# Mutating a minibinder against a DUF3617 domain-containing protein

The target was the DUF3617 domain-containing protein from Aurantiacibacter luteus.

Target sequence: MRPQAGQYRVTTELLEFSMPGAPAGAADMIRQQMAENQGSEYCLTQAEVDEGYEEMARRSQEAGENCSFRRFDANGGNIDAEMVCATPGQGEMTVTMTGRGTPTSSVMETRLTGSLPGMGEMAMRARATHERIGDC

Starting binder sequence: NNILEKAEELYEKAKKDYKELMKDINRKIEKAKKLGLKYFAEILFIYKFMHTVIKVLYEMLIKELEELIKKYG

Predicted starting complex, target first:
Amino acid sequence: MRPQAGQYRVTTELLEFSMPGAPAGAADMIRQQMAENQGSEYCLTQAEVDEGYEEMARRSQEAGENCSFRRFDANGGNIDAEMVCATPGQGEMTVTMTGRGTPTSSVMETRLTGSLPGMGEMAMRARATHERIGDC
Amino acid sequence: NNILEKAEELYEKAKKDYKELMKDINRKIEKAKKLGLKYFAEILFIYKFMHTVIKVLYEMLIKELEELIKKYG
């Protein structure tokens, strides 16, 4: 099942965030700021659709600097992936992505876990919705 | 005074680390914007999330160190 070419709107929502070792008030400030940045648009061309999921995955890999997929499975428009990001001196972040969709819409859940020096573990969960809103 | 010298060292390191981290994450955000959202808007969201985390935590740390230096200087 391939997505239909067209104009898409993507909306992202922070669902959960925890950082138990953060200074008082920091977690609430982070949640509040992340609630403000919710959407944008893009055009998916027929040529890009014809290239398929393999090429889209390769281009997505390029966007994730210092990251590599430990696994990536795109099967019938369902995505199940795990990406590990390592920055020297900052430790490892693990990102998992699970998604489902139809030719005109998809929902992707993203989970991130990792730590910052001196701040302990952090975890977040987010949801992105991609919806076709018309022709480009 | 060892406490003040330590605090000043931590303050300078925190400022340097904050600048370097923000430069790197801002560069990643700009790159992700150029590649477009069709290649997993999730990566851009992750970078914006990390930008916010770094900003909030480091601004709080730097402010606390400034207050400590004022108190003992």

All structures and changes in binding were predicted by computer, not measured at the bench.

## 1. p.Phe49Asn

The binder's Phe49, in helix 2, lay against target Phe17, Met34, Met122 and Met124. With asparagine there, the modelled interface deteriorated, and the starting design remained the incumbent, the best so far. Of those partners, Asn49 kept only Met34. A short polar amide was probably a poor substitute for a ring in this greasy hollow.

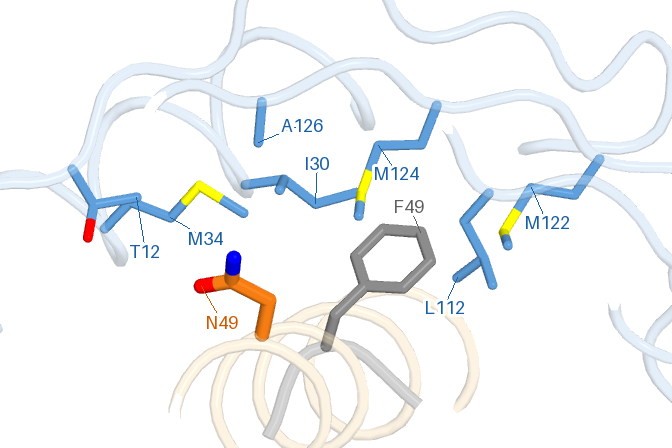
Binder p.Phe49Asn, with the old side chain gray, the new one orange and target residues, including Met34, Met122 and Met124, blue. In every panel, a dashed line is a polar contact in that particular model; the text follows the consensus of the predictions, so the two can differ.

## 2. p.Leu37Phe

Leu37, in the loop between the binder's helices, only grazed target Ser40, Glu41 and Tyr42. The phenylalanine mutant performed about the same in silico and was not kept. Its ring reached target Glu48, but an acidic neighbour presumably offered a nonpolar ring little.

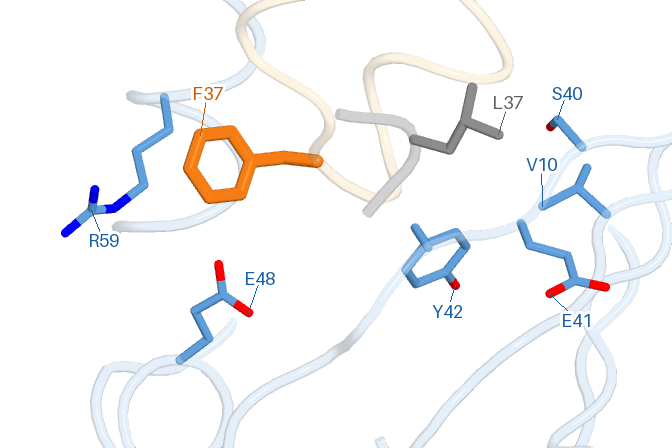
Binder p.Leu37Phe beside target Ser40, Glu41, Tyr42 and Glu48.

## 3. p.Val56Leu

On binder helix 2, Val56 nestled against Ala26, Met29 and Ile30 of a target helix. Leucine made the design far less likely to bind, by the model, and was discarded. Leu56 retained target Met29 and Ile30 but lost Ala26, the binder shifted, and its Lys38 lost a salt bridge to target Glu48. The site may have been too tight for a longer side chain.

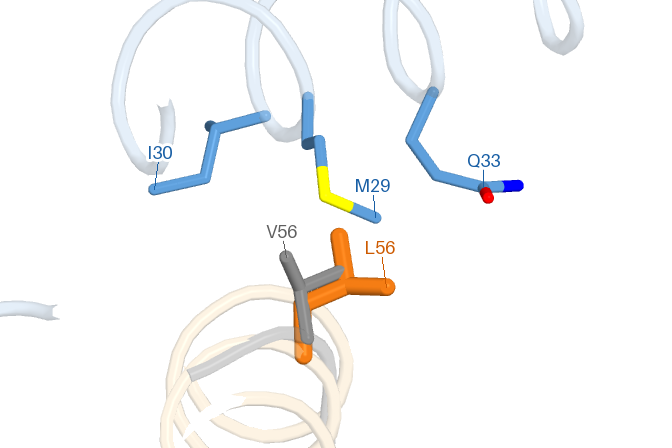
Binder p.Val56Leu near target Met29, Ile30 and Gln33, with the old binder overlaid on the new pose.

## 4. p.Lys28Arg

Lys28, in binder helix 1, made only glancing contact with target Glu65 and Asn66. Arginine left the modelled interaction about as strong as before, so the incumbent stayed. Arg28 leaned on target Glu65 and hydrogen-bonded to its backbone. Such bonds compete with water, which may explain the lack of benefit.

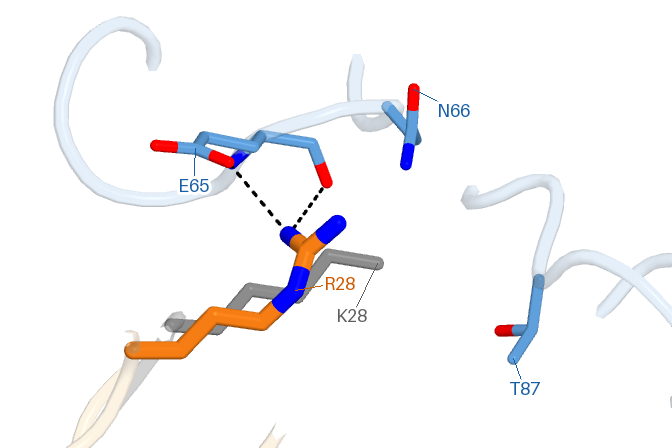
Binder p.Lys28Arg with target Glu65, Asn66 and Thr87.

## 5. p.Leu37Ile

The binder's loop residue Leu37, skimming target Ser40, Glu41 and Tyr42, next became isoleucine. This mutant was a comparable predicted binder and was set aside. Ile37 had no persistent partner, suggesting, as phenylalanine had, that this position contributed little.

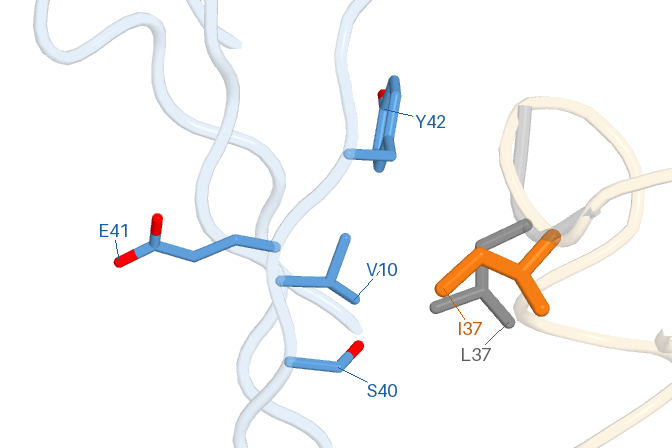
Binder p.Leu37Ile near target Val10, Ser40, Glu41 and Tyr42.

## 6. p.Leu57Val

Leu57, in binder helix 2, rested on target Met19 and Met119. The modelled interface improved with valine, and this mutant became the incumbent. Val57 kept only Met119, but binder Val53 now reached target Phe17, binder Ile54 met target Leu116, and binder Tyr58 hydrogen-bonded to the backbone of target Pro117. The shorter side chain probably let its neighbours settle closer.

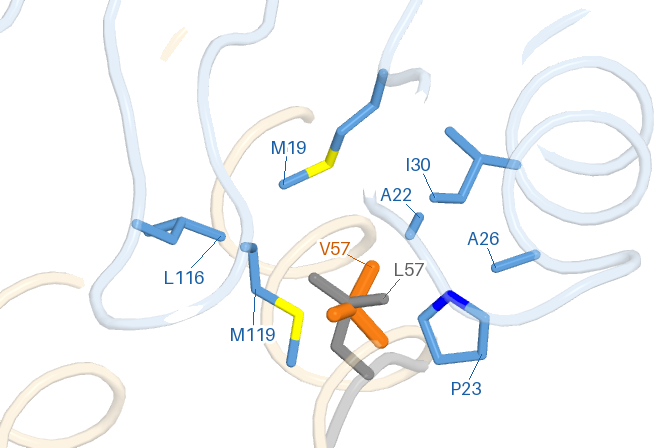
Binder p.Leu57Val among target Met19, Pro23, Leu116 and Met119.

## 7. p.Phe49Tyr

In the new incumbent, binder Phe49 touched target Leu14, Phe17, Met34 and Met124. The tyrosine mutant underperformed in silico and was dropped. Tyr49 exchanged target Met34 for Leu112, while binder Met50 lost target Met122 and binder Val53 lost target Phe17. The added hydroxyl was likely hard to accommodate in nonpolar surroundings.

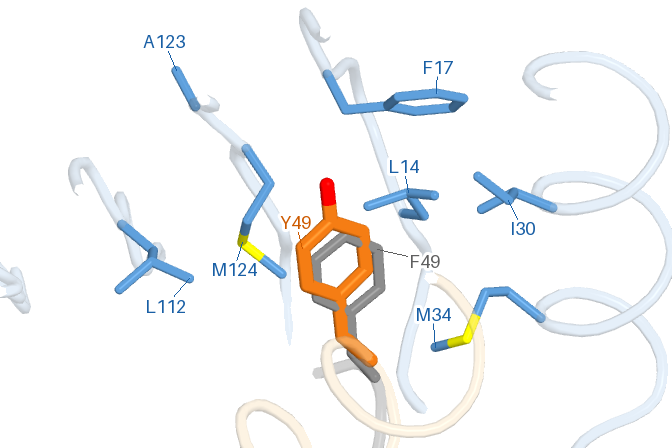
Binder p.Phe49Tyr amid target Leu14, Phe17, Met34, Leu112 and Met124.

## 8. p.Ile46Thr

Ile46, in binder helix 2, sat against Val95 and Thr110 on the target's strands. With threonine, the modelled interaction got stronger, and the mutation joined p.Leu57Val in the incumbent. Thr46 merely brushed target Val95, Thr110, Leu112 and Met124, while binder Phe49 gained target Ile30. Less bulk may have helped that ring seat itself, though the contacts did not fully explain the gain.

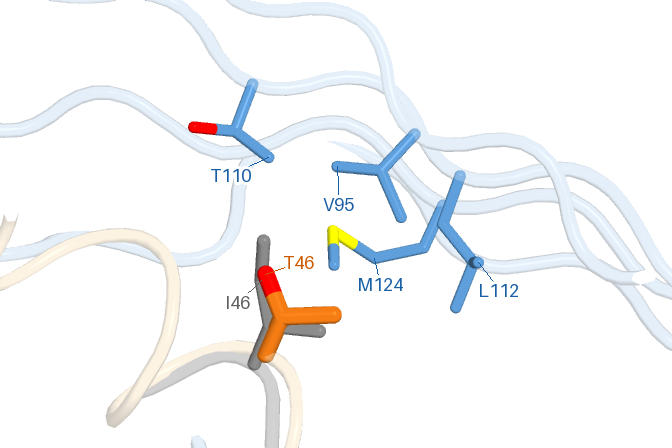
Binder p.Ile46Thr facing target Val95, Thr110, Leu112 and Met124.

## 9. p.Tyr39Ala

The binder's loop residue Tyr39 now leaned on target Met56. Trimming it to alanine left the design about as likely to bind, by the model, and the incumbent stood. Ala39 still reached Met56, although binder Phe40 lost target Ser60. The tyrosine ring appeared dispensable.

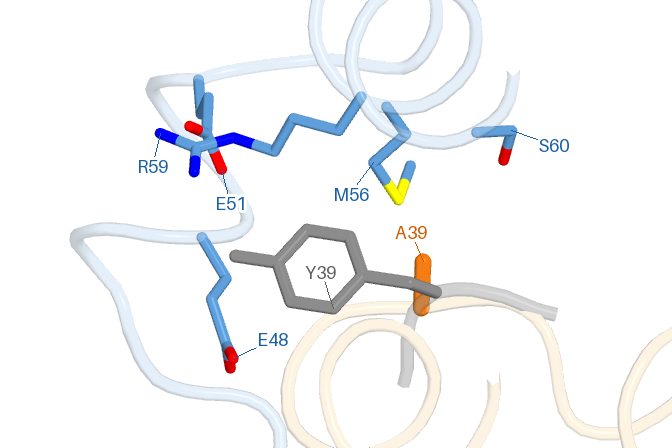
Binder p.Tyr39Ala near target Glu48, Met56, Arg59 and Ser60.

## 10. p.Glu64Thr

Glu64, far along binder helix 2, had marginal contact with target Pro23. Threonine gave a poorer predicted binder and was not retained. Thr64 made no lasting contact, and target Ser60 touched binder Leu37 instead of Phe40. These changes offered no clear explanation, though threonine's lower preference for helices might have mattered.

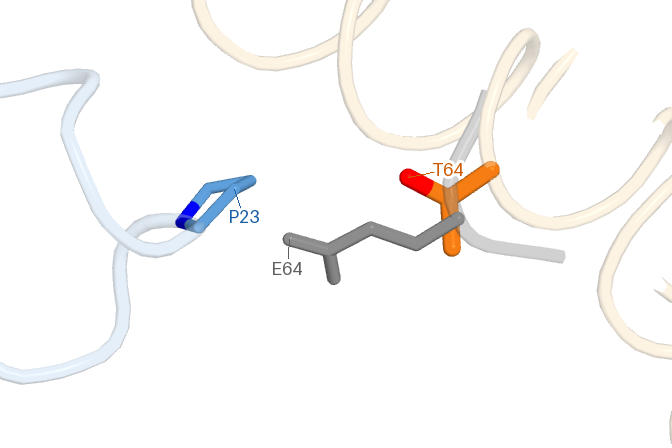
Binder p.Glu64Thr beside target Pro23.

## 11. p.Asn1Ser

Asn1, at the binder's amino terminus, had no stable contact with the target. The serine mutant roughly matched the incumbent in silico and did not replace it. Ser1 also stayed clear of the target, the likely reason it mattered little, even though binder Phe49 and Val53 picked up target Met122.

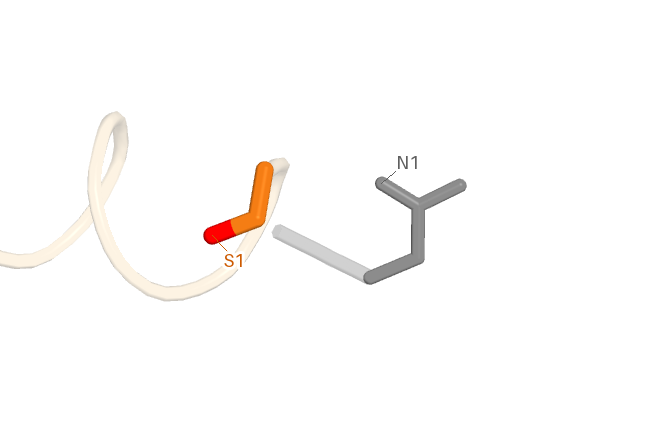
Binder p.Asn1Ser, with the old binder overlaid on the new pose and no target residue near enough to draw.

## 12. p.Phe49Glu

By now, binder Phe49 was surrounded by target Leu14, Phe17, Ile30, Met34, Leu112 and Met124. The modelled interaction got weaker with glutamate, so phenylalanine stayed. Glu49 held only Met34 and Met124, and binder Phe45 lost target Met34 and Ala126. Burying a charge was probably costly, consistent with the results for polar asparagine and tyrosine.

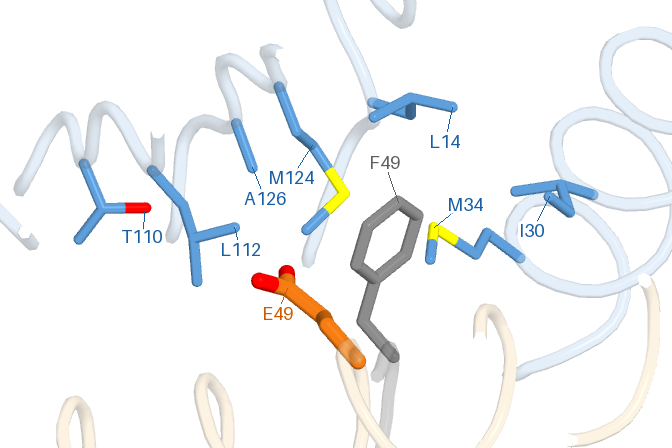
Binder p.Phe49Glu among target Leu14, Ile30, Met34, Leu112 and Met124.

## 13. p.Glu20Thr

Glu20, in binder helix 1, lay just within reach of target Gln90. The modelled interface was about as good with threonine, which was not carried forward. Thr20 grazed target Thr87, binder Asp17 hydrogen-bonded to target Gln90, and binder Ile54 lost target Leu116. The position seemed peripheral, and the other changes may have cancelled out.

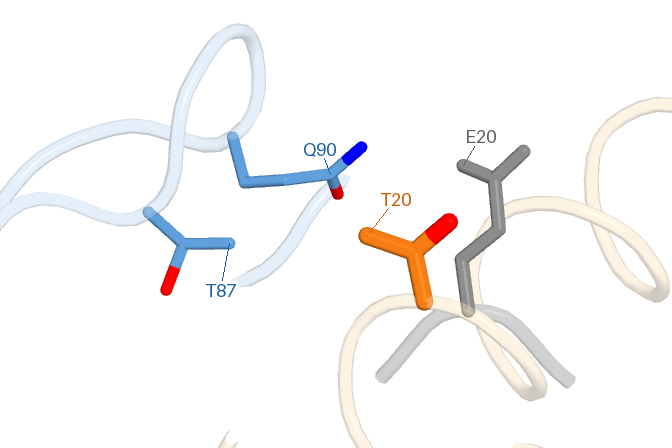
Binder p.Glu20Thr with target Thr87 and Gln90.

## 14. p.Leu21Glu

The neighbouring binder residue, Leu21, pressed against target Gln90 and Leu116. Glutamate made binding less likely, by the model, and was rejected. Glu21 hydrogen-bonded to target Gln90 and touched Pro117 but left Leu116, while binder Phe49 lost target Leu14 and Ile30. The new polar bond apparently could not repay the lost hydrophobic contact.

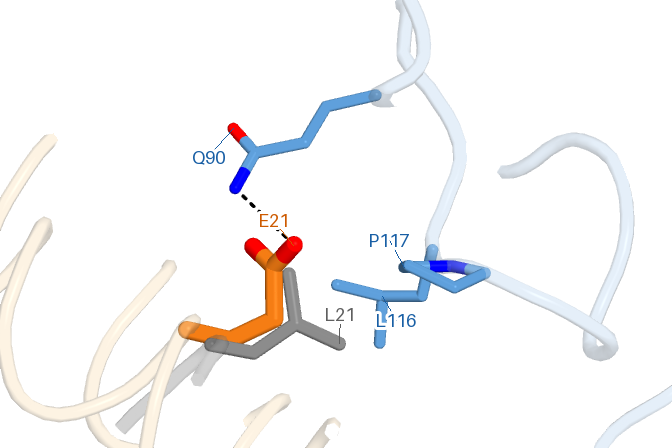
Binder p.Leu21Glu beside target Gln90, Leu116 and Pro117.

## 15. p.Tyr39His

Binder Tyr39, in the loop against target Met56, was changed to histidine. The modelled interface deteriorated, leaving the incumbent in place. His39 touched target Tyr42, Leu44, Glu48 and Met56 and hydrogen-bonded to Glu48. However, binder Phe49 lost target Leu14 and Ile30, and binder Met50 lost target Leu116. Since alanine had been tolerated, histidine's new interactions, more than tyrosine's absence, may have disturbed the hydrophobic centre.

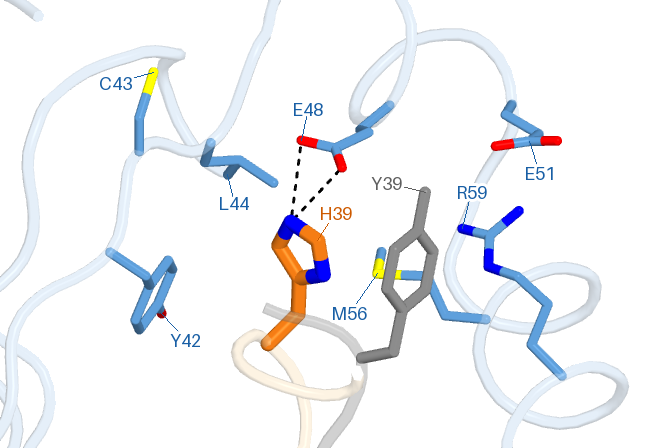
Binder p.Tyr39His among target Tyr42, Leu44, Glu48 and Met56.

## 16. p.Tyr39Phe

This mutation removed the hydroxyl from binder Tyr39, whose partner was still target Met56. Predicted binding was essentially unchanged, and tyrosine was retained. Phe39 contacted target Tyr53 as well as Met56, while binder Thr52 lost target Met34. The hydroxyl seemed to contribute little.

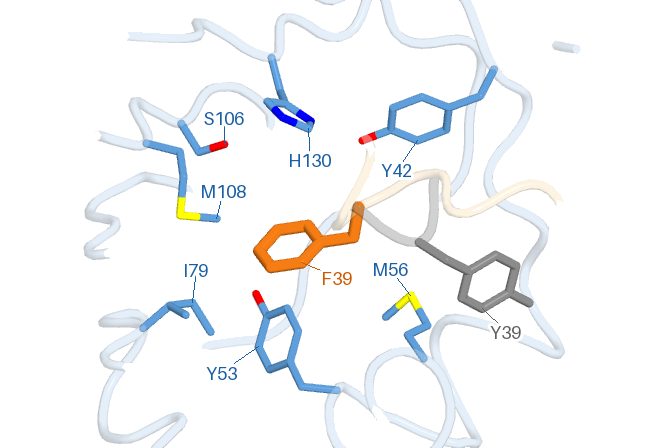
Binder p.Tyr39Phe near target Tyr42, Tyr53 and Met56, with the old binder overlaid on the new pose.

## 17. p.Leu61Tyr

Leu61, in binder helix 2, lay on target Met119. The tyrosine mutant was about level with the incumbent in silico and was not adopted. Tyr61 kept the same partner, while binder Val53 gained target Met122 and binder Val57 lost target Pro23. Either side chain could apparently cover Met119 adequately.

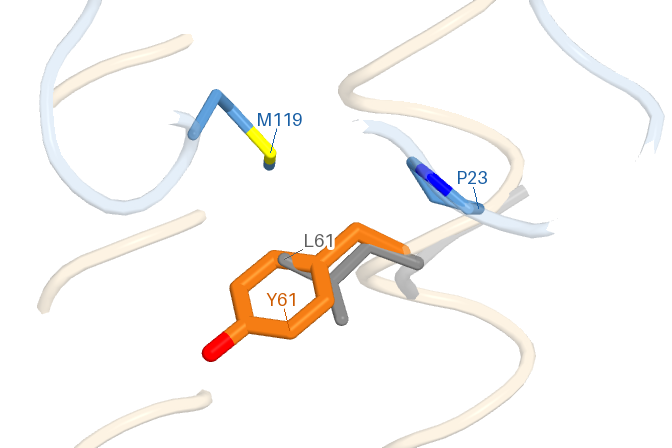
Binder p.Leu61Tyr with target Pro23 and Met119.

## 18. p.Tyr39Ile

Isoleucine replaced Tyr39, the binder loop residue resting on target Met56. The result was a similar predicted binder, so the incumbent remained. Ile39 reached target Leu44, Tyr53 and Met56. Like alanine and phenylalanine, and unlike histidine, it preserved the contacts of binder Phe49, which may have mattered more than local gains.

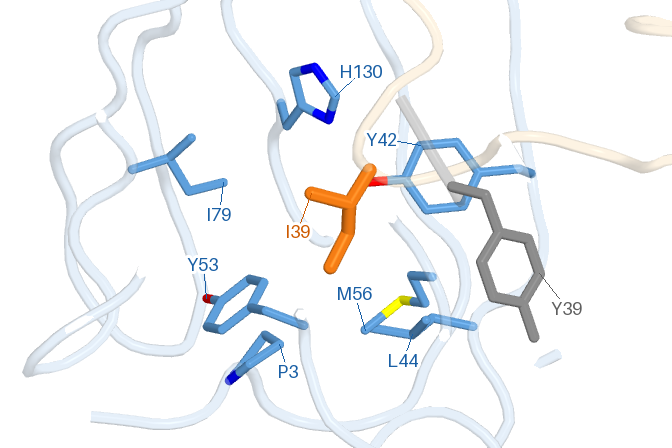
Binder p.Tyr39Ile near target Leu44, Tyr53 and Met56, with the old binder overlaid on the new pose.

## The final design and what the predictions favored

The best design overall was p.Ile46Thr + p.Leu57Val, which outperformed the starting design in silico and had a confidently predicted interface.

Final binder sequence: NNILEKAEELYEKAKKDYKELMKDINRKIEKAKKLGLKYFAEILFTYKFMHTVIKVVYEMLIKELEELIKKYG

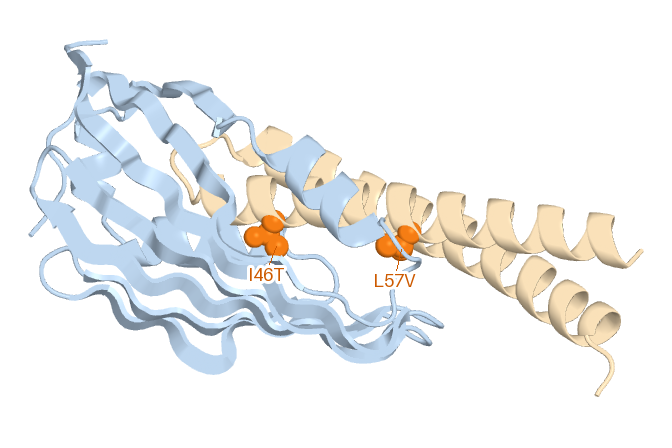
The final complex, with the target pale blue, the binder pale orange and the side chains changed by p.Ile46Thr + p.Leu57Val as orange spheres.

The predictions favored a hydrophobic face on binder helix 2, fitted to the target's methionine-rich surface. Binder Phe49 lay at its centre, accompanied by Phe45, Met50, Val53 and Ile54, which were never mutated. From helix 1, binder Leu21 added nonpolar contact with target Leu116. Polar links, also untested, bordered this face: binder Arg27 and Lys31 paired with target Glu65, binder Lys38 with target Glu48, and binder Glu42 with target His130.

On the binder, the preferred side chains were phenylalanine at 49, leucine at 21, compact valines at 56 and 57, and threonine over isoleucine at 46. The substitutions tried at 1, 20, 28, 37 and 61 made little difference, as did nonpolar ones at 39, even when they added contacts. The predictions argued against polar groups at 49, glutamate at 21, histidine at 39, threonine at 64 and, most strongly, the longer leucine at 56.